# Minibinder variants against a DUF736 domain-containing protein

The target is a DUF736 domain-containing protein.

Target sequence: MADLINFIRFNDNGTLAGNIAALDFDFDITGEELNSTNPKAPVYRLYGVSPRGRKIEVGGIWRQTNQSGEEYLQLTAATPSRAFRANLGKFPGQDDDDLMTVIPWS

Starting binder: SAKIESYVEFVRAYEQYLGAEAVEEIARALREHGRDLAAMERFFDSLERRLAGRDLRARFYVAQLGRVFAYFHREFFQ

The two are predicted to dock like this:
């Protein structure tokens, strides 16, 4: 069984778990839904684990709207080497609403 | 099948990293062998080997596509 990378799984309790990866980093993340009335606030706050095992905030997921008015999710996270940005896409096959892919911008 | 075509569309999201030629090669493999996990695993391994030493970024994303495909295949065809 292959391990997934660059994915987000949303749990029923408002948390998430996943992974972000590129050539220069690869680490697991967790997240918690942020119920803010500020439209500029992220919908999820994201956490990584420091080398000493401390949970640290690394970024967020924001709801965005494209030019066609369709909503999508955008992820931004700090990594040891650089800021990382990605869009979240549906997992192929469209049967699992709880699992999304992390599609890096660059 | 509709599931295979959905995977082809997922692969197209990586065109900026893979290039159009690689994307179409993967799409052809998926359409021809997508229900055969072993065949697709061999295809992805072969493509990774061709990219090793030439385009490490593309190789990284091909490896990712292979991992996601194994999960996808288990979910929808076994």
């Amino acid at each position: 069984m292959a391990d997934l990378i660059n994915f987000i799984r949303f749990n029923d309790n408002g948390t998430l778990a996943g992974n972000i990866a590129a050539l220069d980093f690869d680490f697991d993340i967790t997240g918690e839904e942020l119920n803010s009335t500020n439209p500029k606030a992220p919908v999820y706050r994201l956490y990584g684990v420091s080398p000493r095992g401390r949970k640290i905030e690394v970024g967020g997921i924001w709801r965005q709207t494209n030019q066609s008015g369709e909503e999508y999710l955008q992820l931004t996270a700090a990594t040891p080497s650089r800021a990382f940005r990605a869009n979240l896409g549906k997992f192929p096959g469209q049967d699992d609403d709880d699992l999304m892919t992390v599609i890096p911008w660059s | 099948s509709a599931k295979i075509e959905s995977y082809v569309e997922f692969v197209r999201a990586y065109e900026q990293y893979l290039g159009a030629e690689a994307v179409e090669e993967i799409a052809r493999a998926l359409r021809e062998h997508g229900r055969d996990l072993a065949a697709m695993e061999r295809f992805f391994d072969s493509l990774e080997r061709r990219l090793a030493g030439r385009d490490l970024r593309a190789r990284f994303y091909v490896a990712q596509l292979g991992r996601v495909f194994a999960y996808f295949h288990r979910e929808f065809f076994q």

All structures and outcomes here are computed predictions, with no experiment to confirm them.

## 1. Y71->D

Binder Y71, on helix 4, lies against target L4, F91 and L99 and hydrogen-bonds to R9. Introducing Y71->D sharply lowers predicted affinity, so the starting binder remains the parent sequence. The design cannot be placed reliably on the target, but a short, charged side chain probably suits this largely hydrophobic patch poorly.

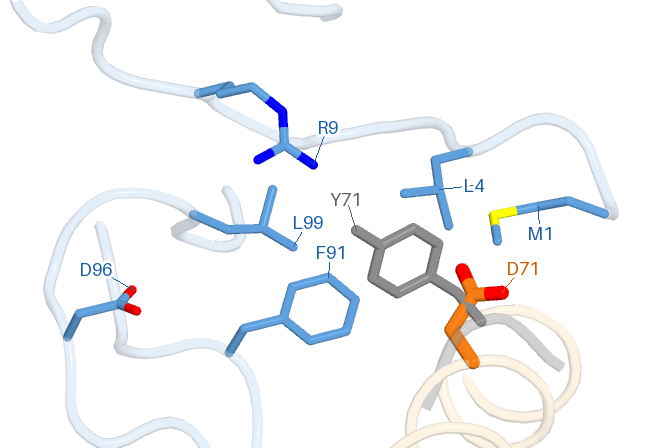
Y71->D, with the old side chain gray, the new one orange, and target residues including L4, R9, F91 and L99 blue. Each close-up shows one of several predicted models, with close polar atoms joined by dashes; the description keeps to bonds found in a majority of the models.

## 2. F10->Y

On helix 1, F10 rests on target P92 and T101. F10->Y gives a much better predicted binder, which becomes the parent sequence. Tyrosine keeps both contacts, while binder S6 gains target P92 and binder Y14 hydrogen-bonds to the backbone of target V102. The new hydroxyl has no evident partner, so the benefit may come from how the helix settles.

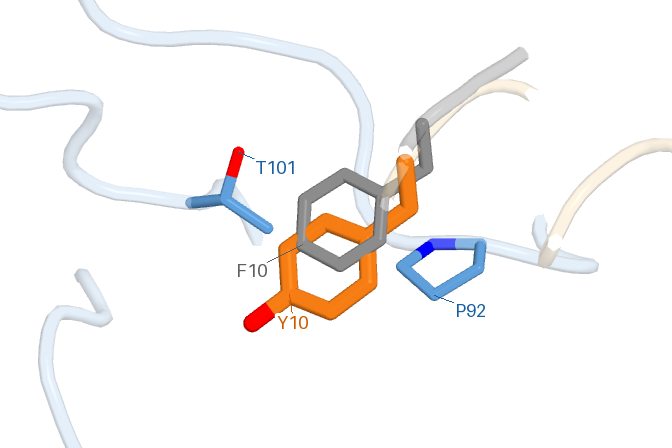
F10->Y beside target P92 and T101.

## 3. V68->F

V68, on helix 4, touches target L4 and F91. Computationally, the design carrying V68->F binds far less favorably than the parent sequence and is dropped. Phenylalanine keeps both neighbors and reaches target T101, but its ring may be too bulky for the helix to sit comfortably.

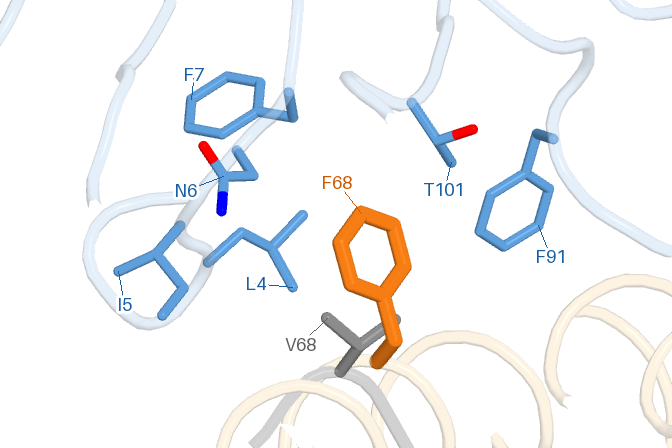
V68->F among target L4, I5, F91 and T101.

## 4. V68->N

The same valine, against target L4 and F91, now becomes asparagine. With V68->N, the modelled association improves, and the mutation is carried forward. N68 keeps L4 and hydrogen-bonds to the backbone of target I5; binder F72 picks up target F91, while binder F60 loses I5. A compact amide seems to satisfy the target backbone without crowding it.

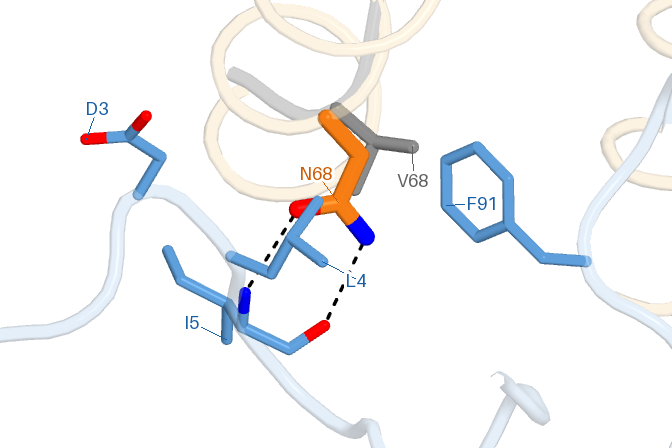
V68->N with target D3, L4, I5 and F91.

## 5. Y61->W

Y61, on helix 4, leans on target P104. The predicted outcome of Y61->W is essentially no change in engagement, so tyrosine stays. Tryptophan spans target P104 and A22, but the extra surface apparently adds little.

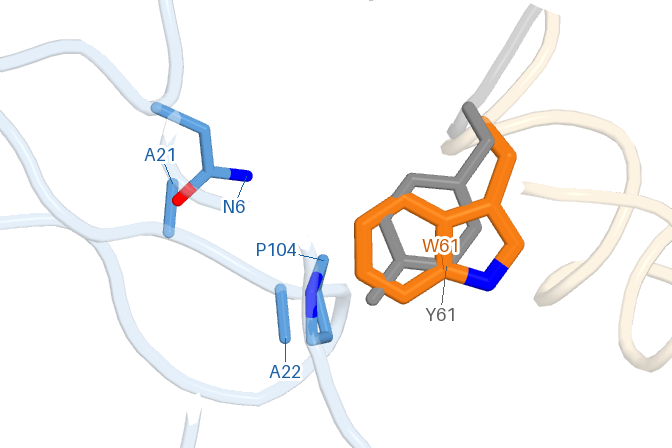
Y61->W near target A22 and P104.

## 6. Q64->Y

Q64, on helix 4, meets target I5 and N6 and hydrogen-bonds to the latter. The Q64->Y design is predicted to underperform the parent sequence by a wide margin and is set aside. Tyrosine still touches both, but exchanges the N6 hydrogen bond for one to the backbone of target V102, and binder Y61 loses target P104. The rigid ring plausibly disturbs the neighboring fit.

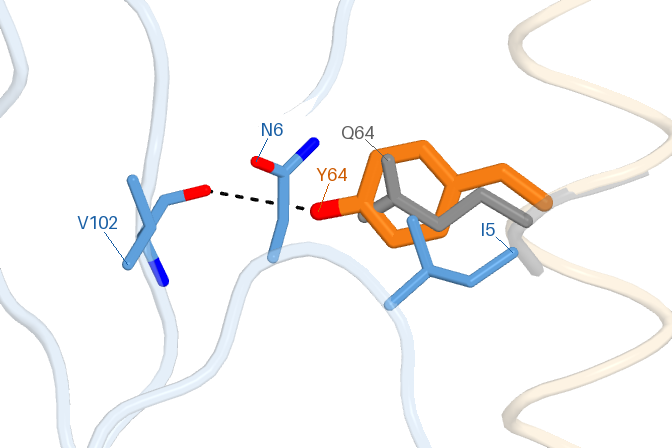
Q64->Y with target I5, N6 and V102.

## 7. F72->Y

Further along helix 4, F72 covers target F91 and P92. Introducing F72->Y lowers the computed affinity, so phenylalanine is retained. Tyrosine contacts P92 and G93 instead, and binder K3, S6 and Y71 lose packing against target G93, P92 and L99, respectively. Accommodating the hydroxyl may shift both contacting helices.

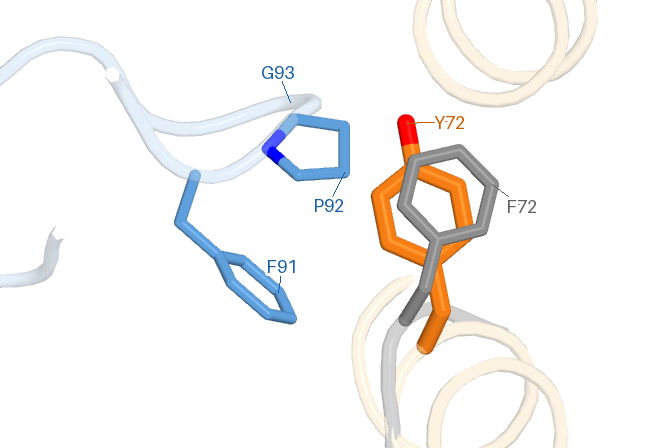
F72->Y beside target F91, P92 and G93.

## 8. Y14->L and Y17->F

On helix 1, Y14 touches target I103 and P104 and hydrogen-bonds to the V102 backbone, while Y17 rests on target P104. Together, Y14->L and Y17->F give a better predicted binder, which becomes the parent sequence. L14 keeps only I103, F17 reaches target S106 as well as P104, and binder N68 gains target F91. Nonpolar side chains may suit this stretch well enough to offset the lost hydrogen bond, though neither mutation can be credited alone.

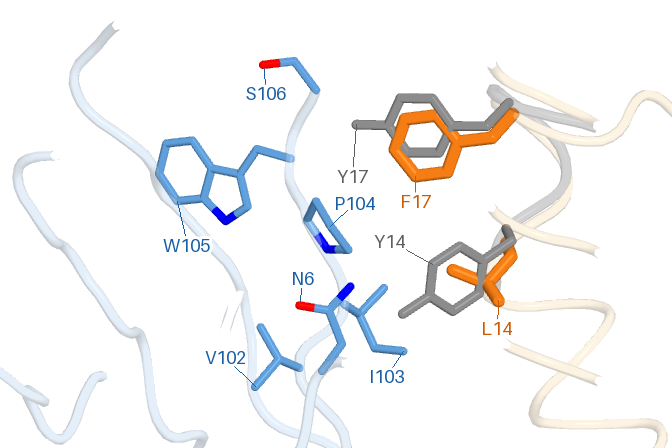
Y14->L and Y17->F along target V102, I103, P104, W105 and S106.

## 9. F17->L

The newly installed F17 lies against target P104 and S106. In the calculation, the design carrying F17->L binds far less favorably than the parent sequence, so F17 stays. No dependable binding arrangement emerges, leaving the contacts unknown. Leucine is also hydrophobic, which suggests that the ring's reach or flat face matters.

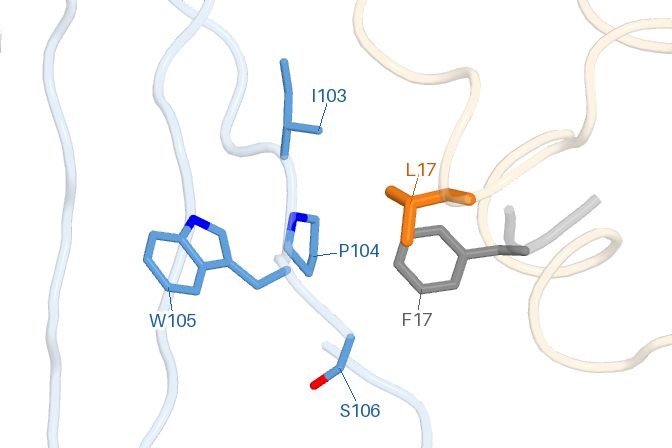
F17->L near target I103, P104, W105 and S106.

## 10. F72->V

Back on helix 4, F72 still contacts target F91 and P92. With F72->V, the predicted association seems to hold, and the parent sequence is unchanged. Valine keeps only F91, and some contacts elsewhere disappear, including the hydrogen bond from binder K3 to target G93. Binder F76 gains target F91 and L99, perhaps compensating for the missing ring.

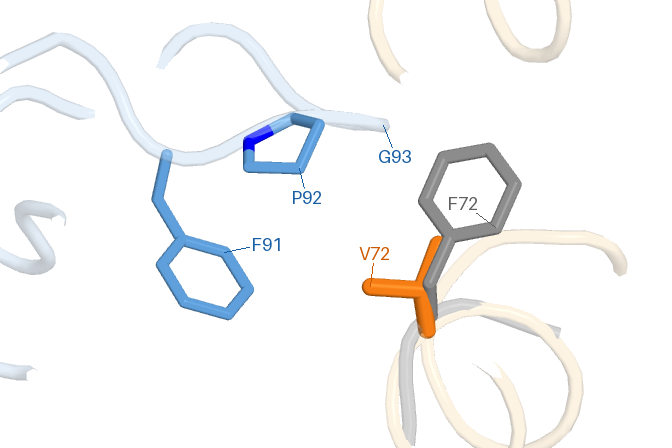
F72->V with target F91, P92 and G93.

## 11. Y61->V

Y61->V removes the helix 4 ring that touches target P104. The computed outcome is no real change in engagement, and the mutation is not kept. Valine makes no persistent target contact, so this result and the tryptophan design together suggest that position 61 contributes little.

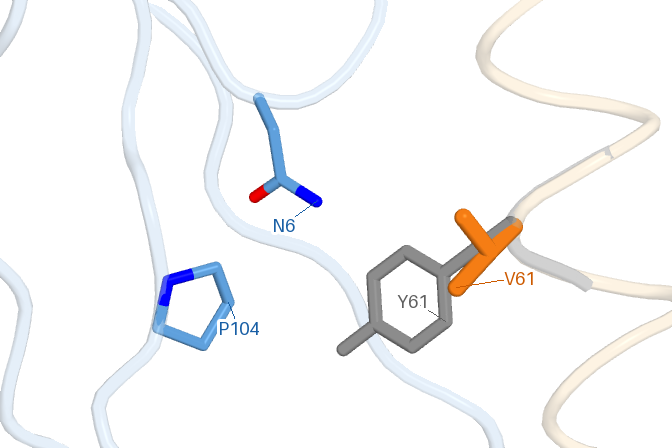
Y61->V near target N6 and P104.

## 12. Q64->M and F76->N

On helix 4, Q64 contacts target I5 and hydrogen-bonds to N6, while F76 meets target G93 and Q94. The design combining Q64->M and F76->N is predicted to match the parent sequence, which stays. M64 lies against I5 and N6 without the hydrogen bond, N76 keeps only G93, and binder F72 trades target F91 for G93. Unless the mutations offset each other, a slender, flexible shape matters more at position 64 than the hydrogen bond.

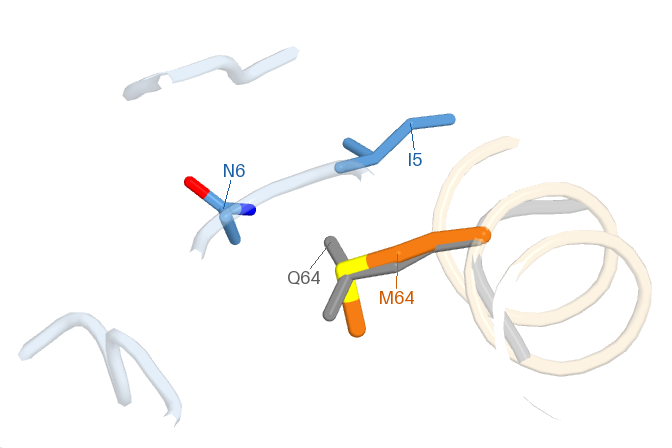
Q64->M beside target I5 and N6.

## 13. L56->Q and R74->V

Also on helix 4, L56 grazes target L23, and R74 forms a salt bridge with target D3. Introducing L56->Q and R74->V leaves expected affinity about the same, and neither is adopted. Glutamine settles against L23, while valine has no lasting contact. The salt bridge looks dispensable, although the added packing could mask its loss.

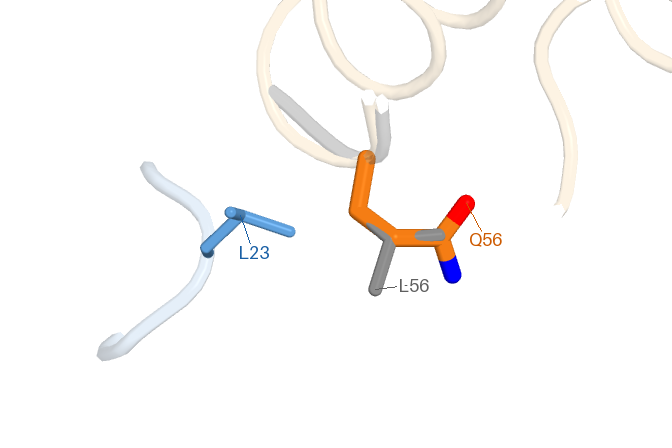
L56->Q beside target L23.

## 14. Y7->F and R42->E

Y7, on helix 1, touches target P92, whereas R42, on helix 3, has no consistent target partner. Y7->F with R42->E gives a binder predicted to be on par with the parent sequence, which is retained. F7 keeps P92 and E42 likewise finds no partner, suggesting that the ring alone suffices at position 7.

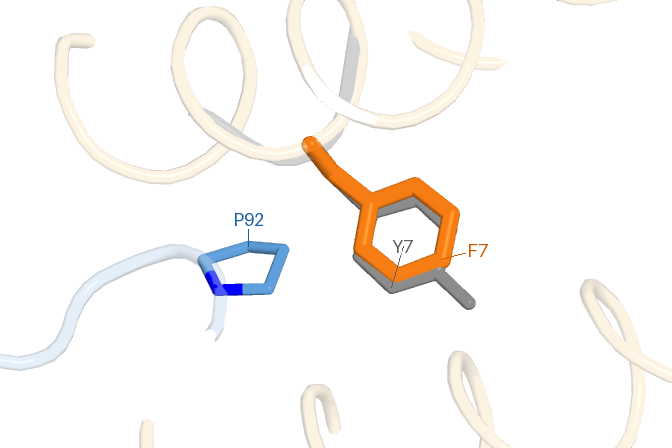
Y7->F beside target P92.

## 15. Y7->F and F76->N

This design pairs Y7->F, where tyrosine meets target P92, with F76->N, where phenylalanine meets target G93 and Q94. Computationally, it binds comparably to the parent sequence and does not replace it. F7 keeps P92, N76 keeps G93, and binder F72 again moves from target F91 to G93. Binder K3 and R67 lose packing against target G93 and D3, respectively, apparently at little net cost.

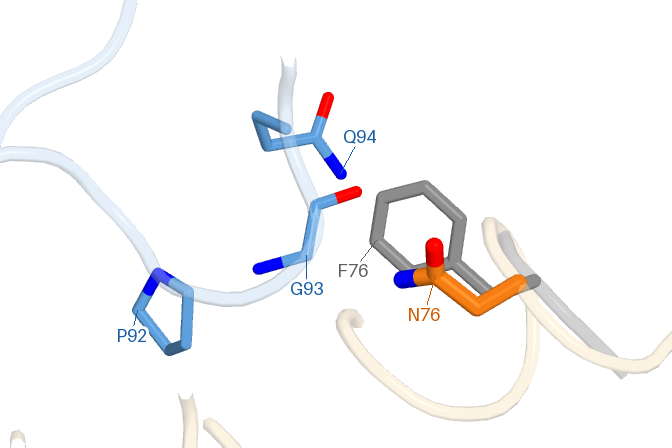
F76->N near target P92, G93 and Q94.

## 16. Y71->H

Binder Y71 still sits against target L4, F91 and L99 and hydrogen-bonds to R9. With Y71->H, the modelled association appears to hold, and tyrosine stays. Histidine keeps L4 and F91 but loses L99 and R9, and binder R74 loses its salt bridge to target D3. Set beside the aspartate result, this suggests that a ring against L4 and F91 matters more than the hydrogen bond.

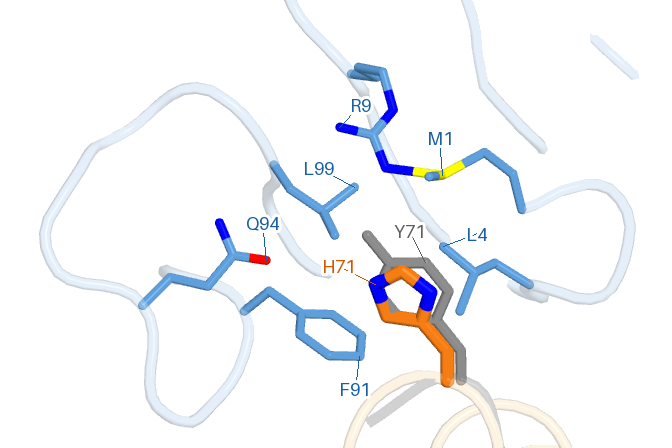
Y71->H among target L4, R9, F91 and L99.

## 17. L56->V

L56->V shortens a helix 4 side chain that only brushes target L23. The predicted outcome is no appreciable change in engagement, so leucine remains. Valine's contact is equally marginal, and the salt bridge from binder R74 to target D3 again disappears without evident cost.

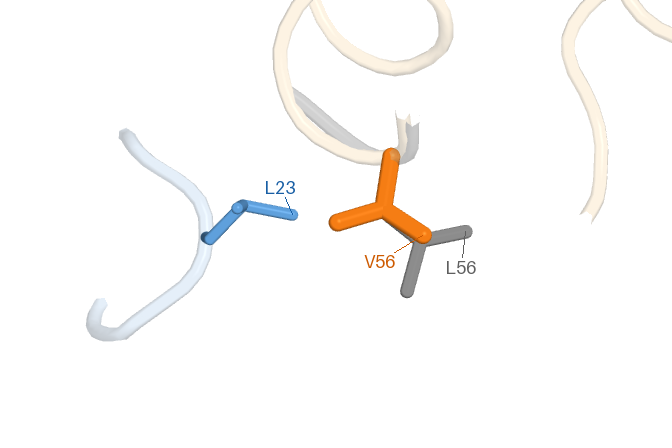
L56->V beside target L23.

## The best design and what the target favors

Design 8 ranks best overall, with far better predicted binding than the start. It carries F10->Y, Y14->L, Y17->F and V68->N, and its interface is modelled with confidence.

Final sequence: SAKIESYVEYVRALEQFLGAEAVEEIARALREHGRDLAAMERFFDSLERRLAGRDLRARFYVAQLGRNFAYFHREFFQ

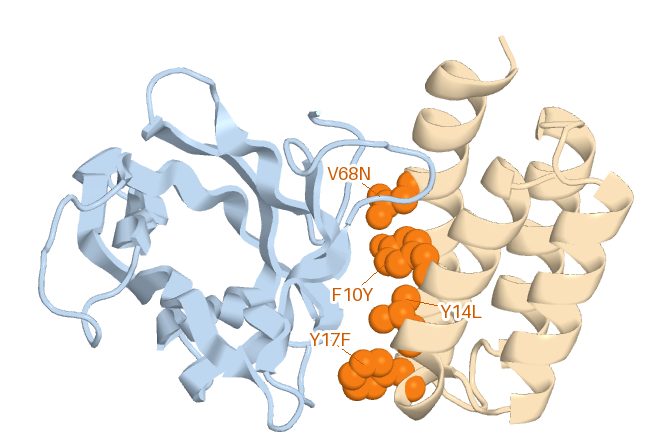
The final complex, with the target pale blue, the binder pale orange, and side chains that differ from the start as orange spheres.

The predictions favor an interface carried by binder helices 1 and 4. On helix 1, they prefer tyrosine at 10 against target P92, T101 and I103, and an aromatic ring at 17 against target P104. Phenylalanine there does well together with leucine at 14.

On helix 4, they favor a slender side chain at 64, a compact amide at 68 that reaches the target I5 backbone, a ring at 71 over target L4 and F91, and a nonpolar residue at 72. Binder positions 7, 42, 56, 61, 74 and 76 tolerate the mutations tried, though several change only in pairs.

The predictions argue against bulky rings at 64 and 68, aspartate at 71, leucine at 17 and tyrosine at 72.